We start with a 77-residue minibinder that lays two helices against lactoylglutathione lyase. The structures and binding outcomes we will look at are all computational estimates, and none has been measured.

Here is the target: MERPGEHAAGRRAFPVVHTRHVSATARFYERLGFVPHTRHPATGEPGFVGLRRGANEIAVSGANPPPDPVVRPGGGGDRPDLAVHPGDGGARMEMFVFVDALDAVVERLRADGVPVLREPAVMPWGERVAYVADPGGNRVAVASPAGDRTPPSRPA

And here is the starting design: SEEYKKAYKILIKIYKIVMKMEDIVSEMISEAEAKIEEGDEELKEILEKLFDIYEKLDDIRERLSAILMYLYHEVNQ

The predicted pose of the binder on its target:
């Protein structure tokens, strides 16, 4: 049985679309009914656009994050799902997933054989972030607030 | 670059403020729950509103994560 407060106040997850074509990509999602709620810079060509459609969230980011360390058991750094294609700079998508206790989640994933691409680290705003790879080799950002916080749950 | 650094510093402050507001509301929820358990049934409506406020704050904080990550990379390259 699901707890009402757990779902109503549950952690969000959303894709982050990395692309040098931020305006065009944001307009594509606008045509699918997403509404922009954040952009930067505020005027001119944006480097970031956050969009929402009801409970659904998408972030479109022009930032080029550092390459992940290559997981190389037989495959090396040339996996097609992580490859940077010439001319486009490797438009990529990743899930950004929020959890309550990042360190515990990462240790559980590690025990299950999940590759940890970057260990939990505290960002300057106080959020802890780690990167893992799903079974398909897709990058997943996993985040929690600093400290061991348990969100309040509505009563059943 | 200076515009990016300014936005980055402001949004870091906002993120931290939202976290503090979540902590305060969480304490108010705990206090209301204890009083309701002691028989103060009138606080049930207030408790519901406190949960609504917490959920909105949590939503704001989580949305800030993506733009903060973007700005972090822009400022620190």
């Amino acid at each position: 049985m699901e707890r009402p407060g757990e779902h109503a106040a549950g952690r969000r997850a959303f894709p982050v679309v990395h692309t040098r074509h931020v305006s065009a990509t944001a307009r594509f999602y606008e045509r699918l009914g997403f509404v922009p709620h954040t952009r930067h810079p505020a005027t001119g060509e944006p480097g970031f656009v956050g969009l929402r459609r009801g409970a659904n969230e998408i972030a479109v980011s022009g930032a080029n994050p550092p390459p992940d360390p290559v997981v190389r058991p037989g495959g090396g750094g040339d996996r097609p799902d992580l490859a940077v294609h010439p001319g486009d700079g490797g438009a990529r998508m990743e899930m950004f997933v929020f959890v309550d206790a990042l360190d515990a989640v990462v240790e559980r994933l590690r025990a299950d054989g999940v590759p940890v691409l970057r260990e939990p680290a505290v960002m300057p705003w106080g959020e802890r972030v780690a990167y893992v790879a799903d079974p398909g080799g897709n990058r997943v950002a996993v985040a929690s607030p600093a400290g061991d916080r348990t969100p309040p749950s509505r009563p059943a | 670059s200076e515009e990016y650094k300014k936005a980055y510093k402001i949004l870091i402050k906002i993120y931290k403020i939202v976290m503090k507001m979540e902590d305060i509301v969480s304490e108010m929820i705990s206090e209301a729950e204890a009083k309701i358990e002691e028989g103060d049934e009138e606080l049930k409506e207030i408790l519901e509103k406190l949960f609504d406020i917490y959920e909105k704050l949590d939503d704001i904080r989580e949305r800030l994560s993506a733009i903060l990550m973007y700005l972090y990379h822009e400022v620190n390259q």

The binder's second helix crosses the target's strands, placing S65, A66 and Y70 along a surface formed by target F14, F48, F96 and F98. Both helices gather around target W125, while acidic binder side chains meet the loop arginines R11, R12, R149 and R154. Each variant is built on the current lead, our best design so far.

## Y8W/Y15W

The predicted effect of Y8W/Y15W on binding is unfavorable. Both first-helix tyrosines originally rest on target W125. Binder W8 moves to target P124, while W15 stays against W125 but lacks the hydrogen bond to target E127. Either mutation could be responsible, and we keep the starting design.

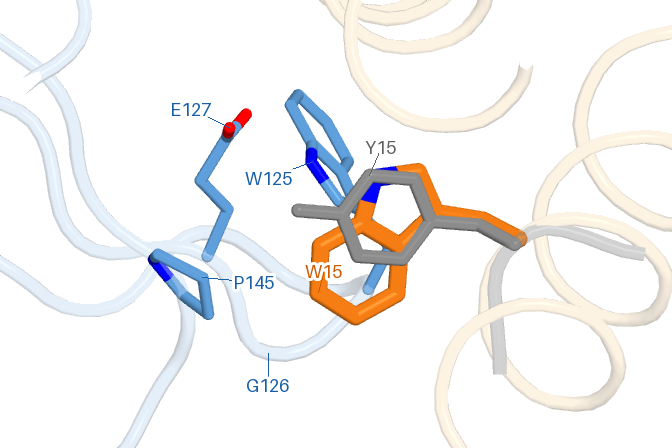
Y15W beside target W125, G126 and E127, with the old side chain gray, the new one orange and target residues blue. These views use one predicted model apiece and draw its polar contacts as dashes; the text follows the consensus of the predictions, so the two can differ.

## Y8L/E62R

Computed against the current lead, Y8L/E62R comes out negative for binding. The leucine loses hold of target W125. On the second helix, reversing the charge at 62 removes a salt bridge to target R11, and the binder shifts. Repulsion near target R11 and R12 is a plausible contributor.

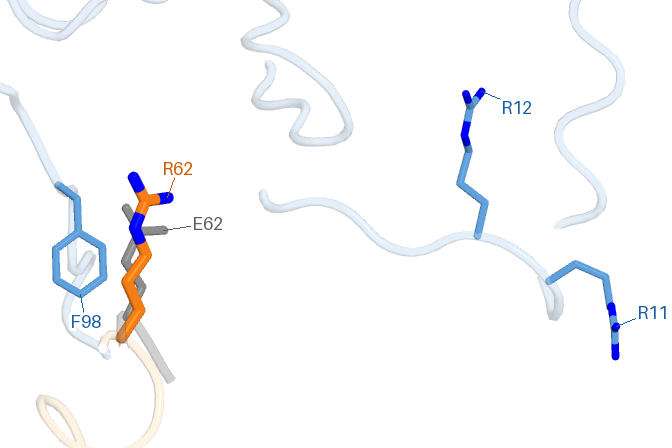
E62R with target R11, R12 and F98.

## Y4D

After Y4D, the binder is expected to gain affinity. Near the start of the first helix, a ring resting on target H40 becomes a carboxylate that hydrogen-bonds to it, and binder E3 settles against target P41. A short polar group seems to suit this edge. This variant becomes the current lead.

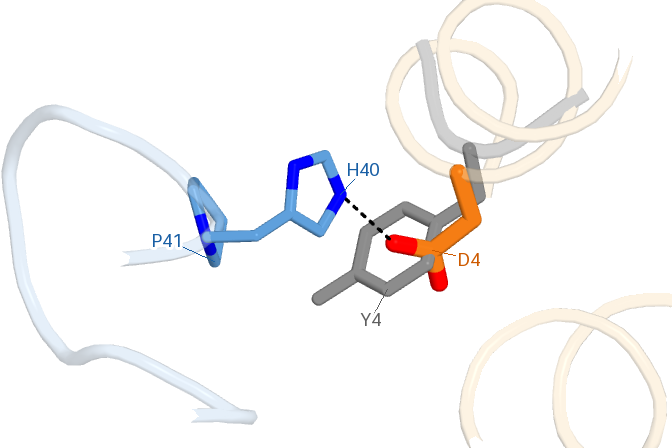
Y4D with target H40 and P41.

## M19R/E62Q

The M19R/E62Q variant's predicted affinity is about the same, so the lead stands. Binder R19 keeps the first helix's contact with target P145, but exchanges R149 for a hydrogen bond to the A146 backbone. Binder Q62 trades a salt bridge with target R12 for a hydrogen bond to the R11 backbone.

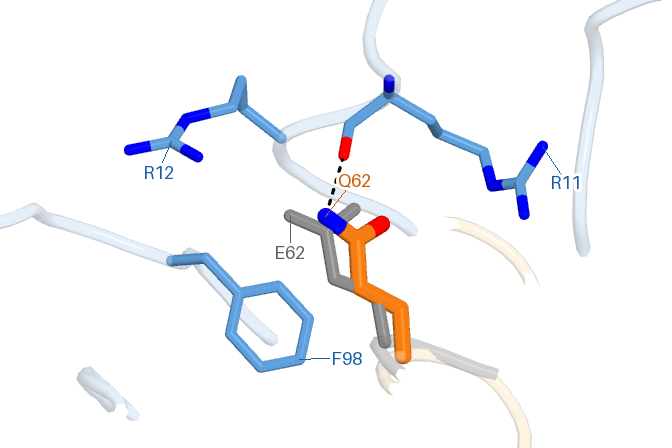
E62Q with target R11, R12 and F98.

## E62T

E62T has essentially no predicted effect on binding. Threonine gives up the salt bridge to target R12 but nestles against R12, F14 and F98. Packing may make up for the lost charge, so an acid appears optional here. We stay with E62.

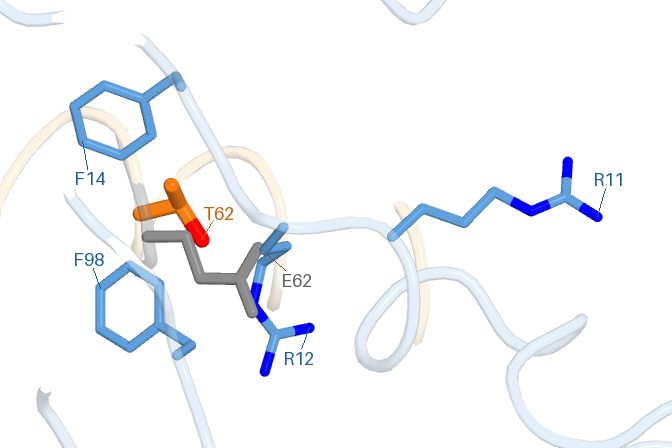
E62T among target R11, R12, F14 and F98.

## F51Y

Modelled against the current lead, F51Y is flat for binding. Either ring on the second helix lies along the target loop from P152 to P155. The hydroxyl adds a hydrogen bond to the target S153 backbone, perhaps only repaying the cost of leaving water. We keep F51.

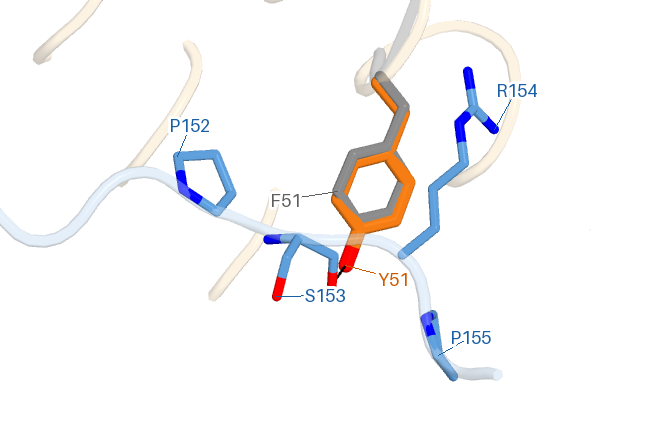
F51Y along target P152, S153, R154 and P155.

## E55F/Y70I

After E55F/Y70I, we expect a large loss of affinity. Binder position 55 loses its salt bridge to target R154 and its hold on A8 and A9. Farther along the second helix, isoleucine cannot maintain the tyrosine's contacts with target G47, F48, G62 and A63. With both sites disturbed, the binder repositions.

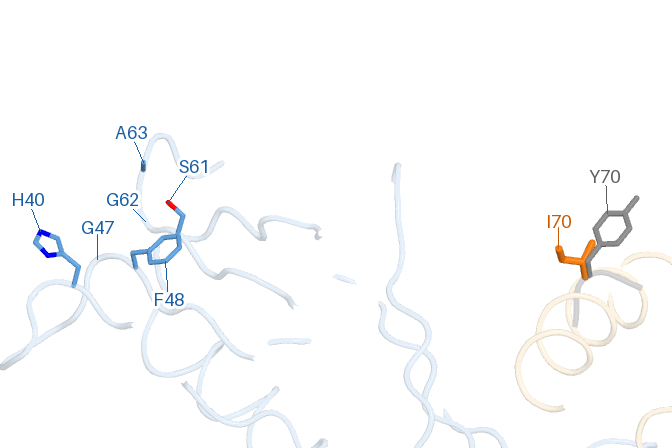
Y70I with target G47, F48, G62 and A63.

## D4F/Y15F

The D4F/Y15F variant's predicted affinity falls sharply. Binder F4 leans on target H40 without the hydrogen bond, and binder E3 leaves target P41. Binder F15 still contacts target W125 and E127. Undoing the gain at position 4 probably matters, though the missing hydroxyl at 15 may also count.

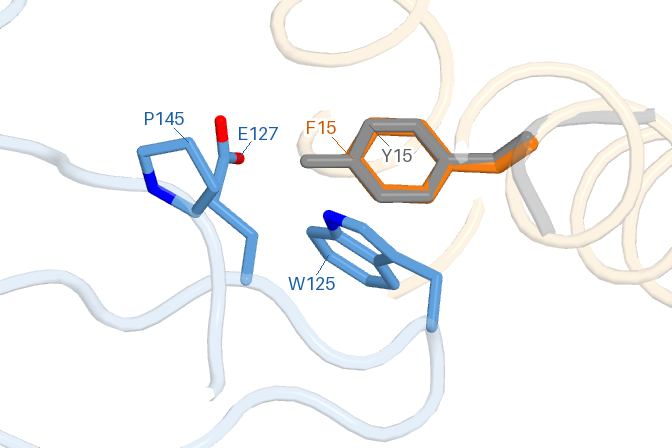
Y15F with target W125, E127 and P145.

## D59G/S65K

The predicted effect of D59G/S65K is strongly unfavorable, and no reliable bound arrangement emerges. In the lead, binder D59 pairs with target R52, while S65 fits against target F96 and F98 and hydrogen-bonds to E127. Lysine may be too long for that space, and glycine may loosen the second helix.

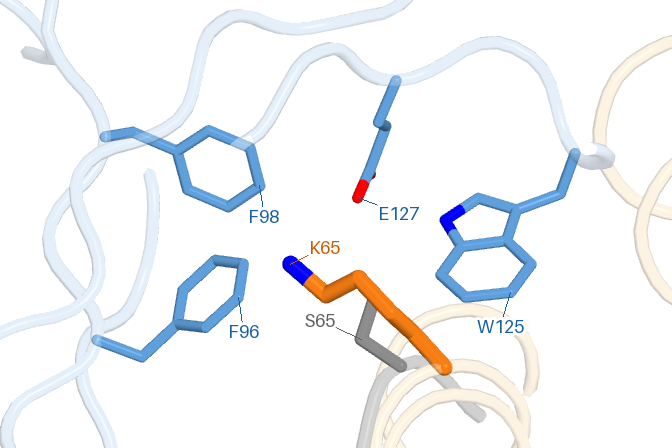
S65K with target F96, F98, W125 and E127.

## Y70S/L71H

Computed against the current lead, Y70S/L71H is strongly negative for binding. Neither new side chain finds a lasting partner. Binder L71 only grazes target H40 in the lead, so the likelier cause is removing the Y70 ring from target G47 and F48, although this pair cannot establish that.

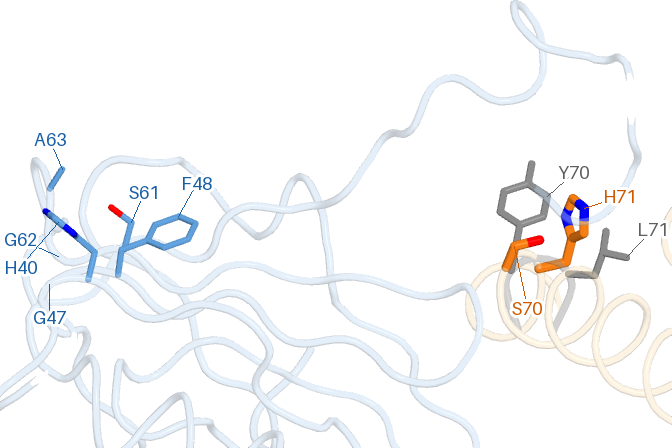
Y70S/L71H with target H40, G47, F48 and A63.

## R63Q/Y70H

After R63Q/Y70H, the binder is expected to roughly match the lead, which we retain. Binder H70 keeps a ring on target G47 and F48 and adds a hydrogen bond to S61. Binder Q63 loses the salt bridge to target E57 but also removes a positive charge beside R52, changes that may cancel.

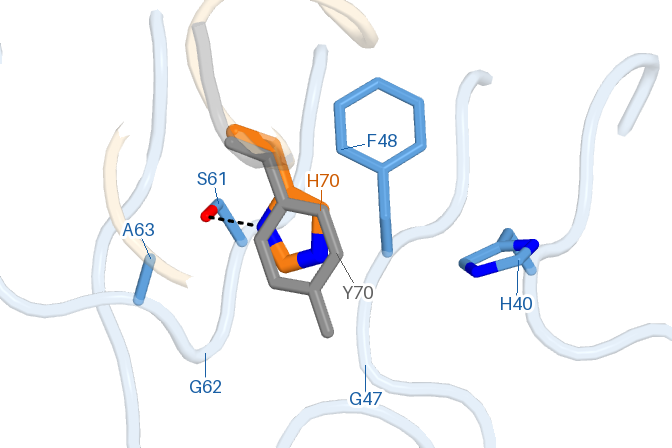
Y70H with target G47, F48 and S61.

## E55W/S65R

The E55W/S65R variant's predicted affinity drops steeply, and the binder cannot be placed with confidence. Tryptophan removes the acid that pairs with target R154, while arginine replaces the small serine facing target F96 and F98. Crowding at 65 is again plausible, but again a second mutation clouds the cause.

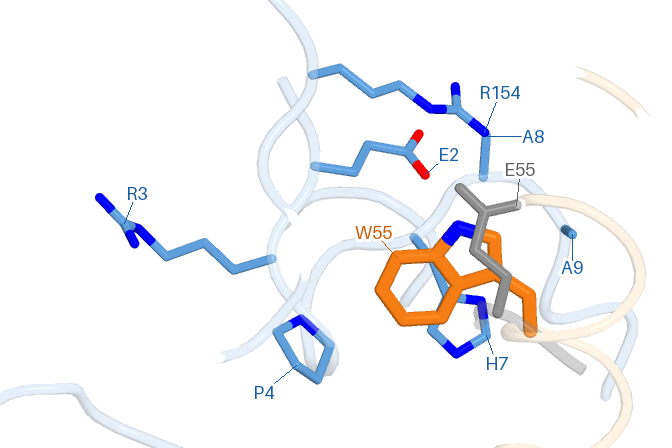
E55W with target A8, A9 and R154.

## Y15I/M19E

Y15I/M19E has an unfavorable predicted effect on binding. Binder E19 gains a salt bridge to target R149 but leaves P145, and binder I15 reaches target W125 without reaching E127. The new charge pair apparently cannot repay the packing lost along the first helix.

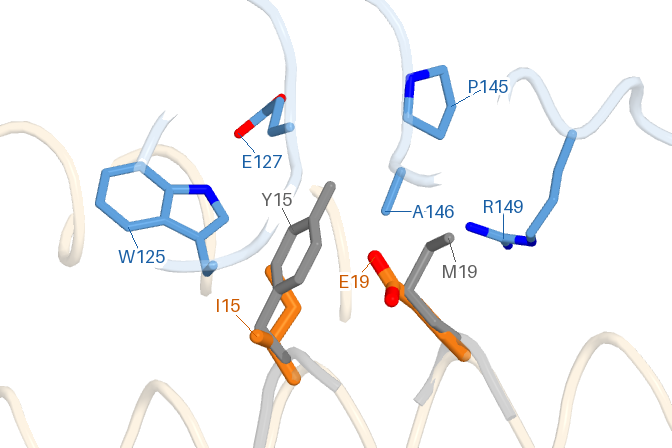
Y15I/M19E with target W125, E127, P145 and R149.

## E48N

Modelled against the current lead, E48N is neutral for binding and is not carried forward. Its salt bridge to target R154 becomes a hydrogen bond. Binder D52 and E55, on the same helix, also pair with that arginine, which may make this charge dispensable.

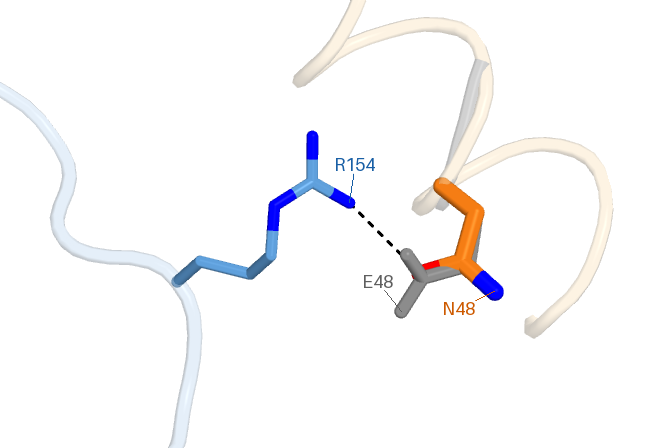
E48N beside target R154.

## D4K/Y72W

After D4K/Y72W, the binder is expected to lose affinity. Binder K4 merely brushes target H40, losing the hydrogen bond, and binder E3 comes off target P41. Late in the second helix, W72 covers target M123, P124 and W125 just as tyrosine does, so suspicion falls more on position 4.

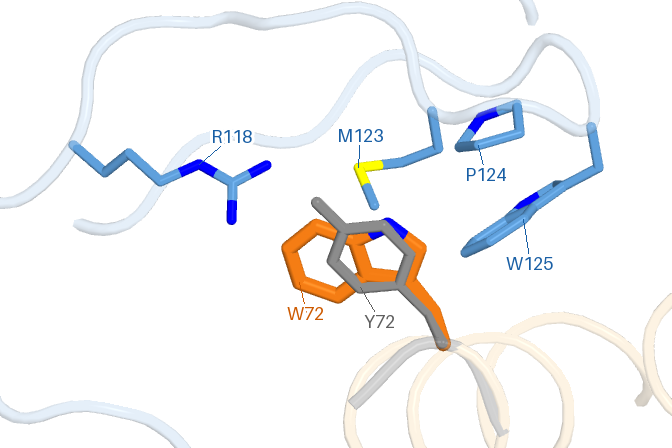
Y72W with target M123, P124 and W125.

## M19R/D23F

The M19R/D23F variant's predicted affinity rises, making it the current lead. Binder R19 again meets target P145 and the A146 backbone. One turn along, F23 replaces the salt bridge to target R149 with packing and a backbone hydrogen bond. Since M19R/E62Q is neutral, the phenylalanine may be the difference, but neither mutation is tested alone.

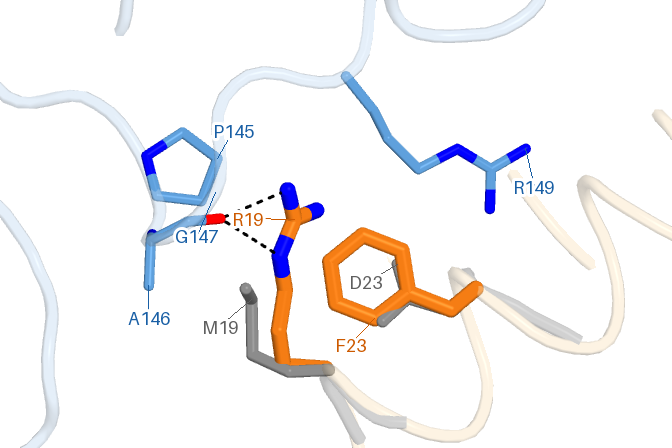
M19R/D23F with target P145, A146, G147 and R149.

## D52Y/Y70V

The predicted effect of D52Y/Y70V is severely unfavorable. Binder Y52 only skims target R154, where aspartate makes a salt bridge. Binder V70 lets go of the patch around target G47 and F48, and the binder shifts. Valine probably lacks the reach and flat face of a ring.

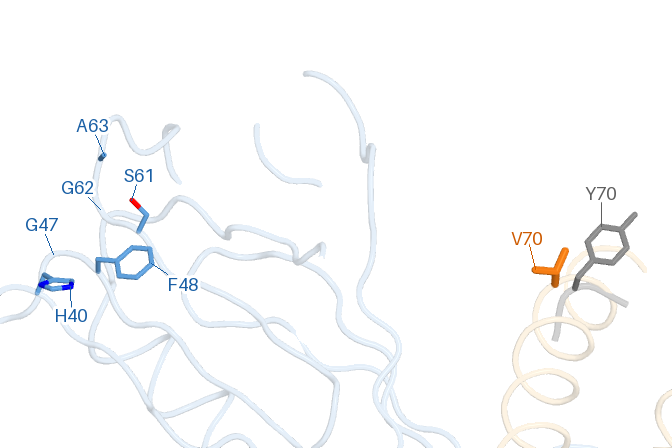
Y70V with target G47, F48, G62 and A63.

## D58E/E74V

Computed against the current lead, D58E/E74V is positive for binding, and we carry both second-helix mutations forward. Position 58 loses its faint contact with target G10, and 74 still only grazes target A63. Elsewhere, binder E62 pairs with target R11 and binder A66 meets target F96. The mutated residues' own contacts do not explain the gain.

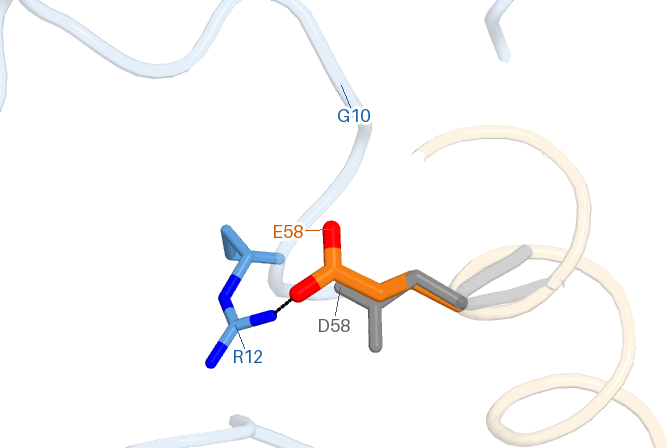
D58E with target G10 and R12.

## F23I/Y70L

After F23I/Y70L, we expect much weaker binding. Binder I23 still lies against target R149, but L70 loses the tyrosine's contacts around target G47 and F48, and the binder moves. Hydrophobicity alone seems insufficient at position 70.

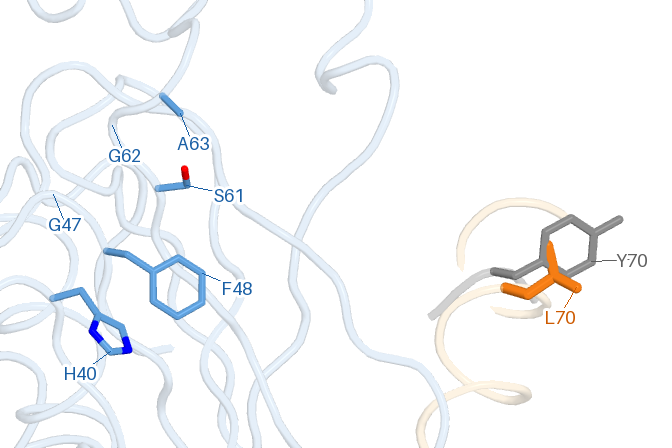
Y70L with target G47, F48, G62 and A63.

## What the target asks of a binder

Our best design carries Y4D/M19R/D23F/D58E/E74V. It is predicted to bind far better than the start, with a confidently modelled interface.

Here is its sequence: SEEDKKAYKILIKIYKIVRKMEFIVSEMISEAEAKIEEGDEELKEILEKLFDIYEKLEDIRERLSAILMYLYHVVNQ

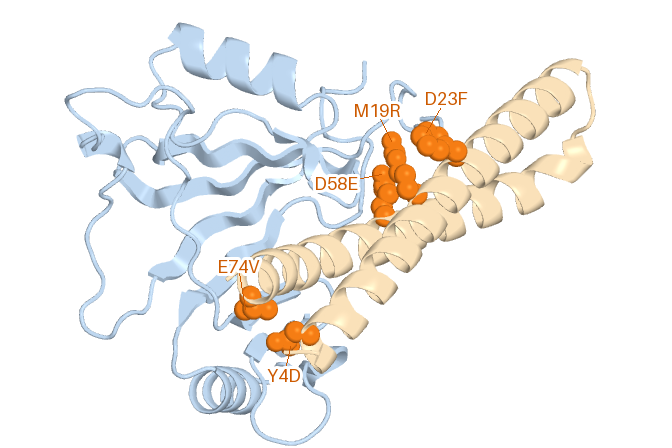
The final complex, with the target pale blue, the binder pale orange and side chains that differ from the start as orange spheres.

So what do the predictions favor? Over the target's strands, they favor small binder residues at 65 and 66 and a ring at 70, either tyrosine or, alongside R63Q, histidine. Around target W125, they retain an aromatic and aliphatic cradle of binder Y8, I12, Y15, L68, M69 and Y72. The clearest single gain is a short hydrogen-bonding aspartate at binder position 4, facing target H40.

Along the target's tail, they favor binder R19 and F23 together against target P145 through R149, an aromatic at binder position 51, and acids at 52 and 55 facing target R154. Binder positions 48 and 62 tolerate neutral polar side chains.

The warnings come from paired mutations, so hold them more loosely. The predictions disfavor long, positive side chains at binder position 65, arginine at 62, phenylalanine or lysine at 4, replacements for Y8 or Y15, aromatics in place of the acids at 52 and 55, and serine or aliphatic residues in place of the ring at 70.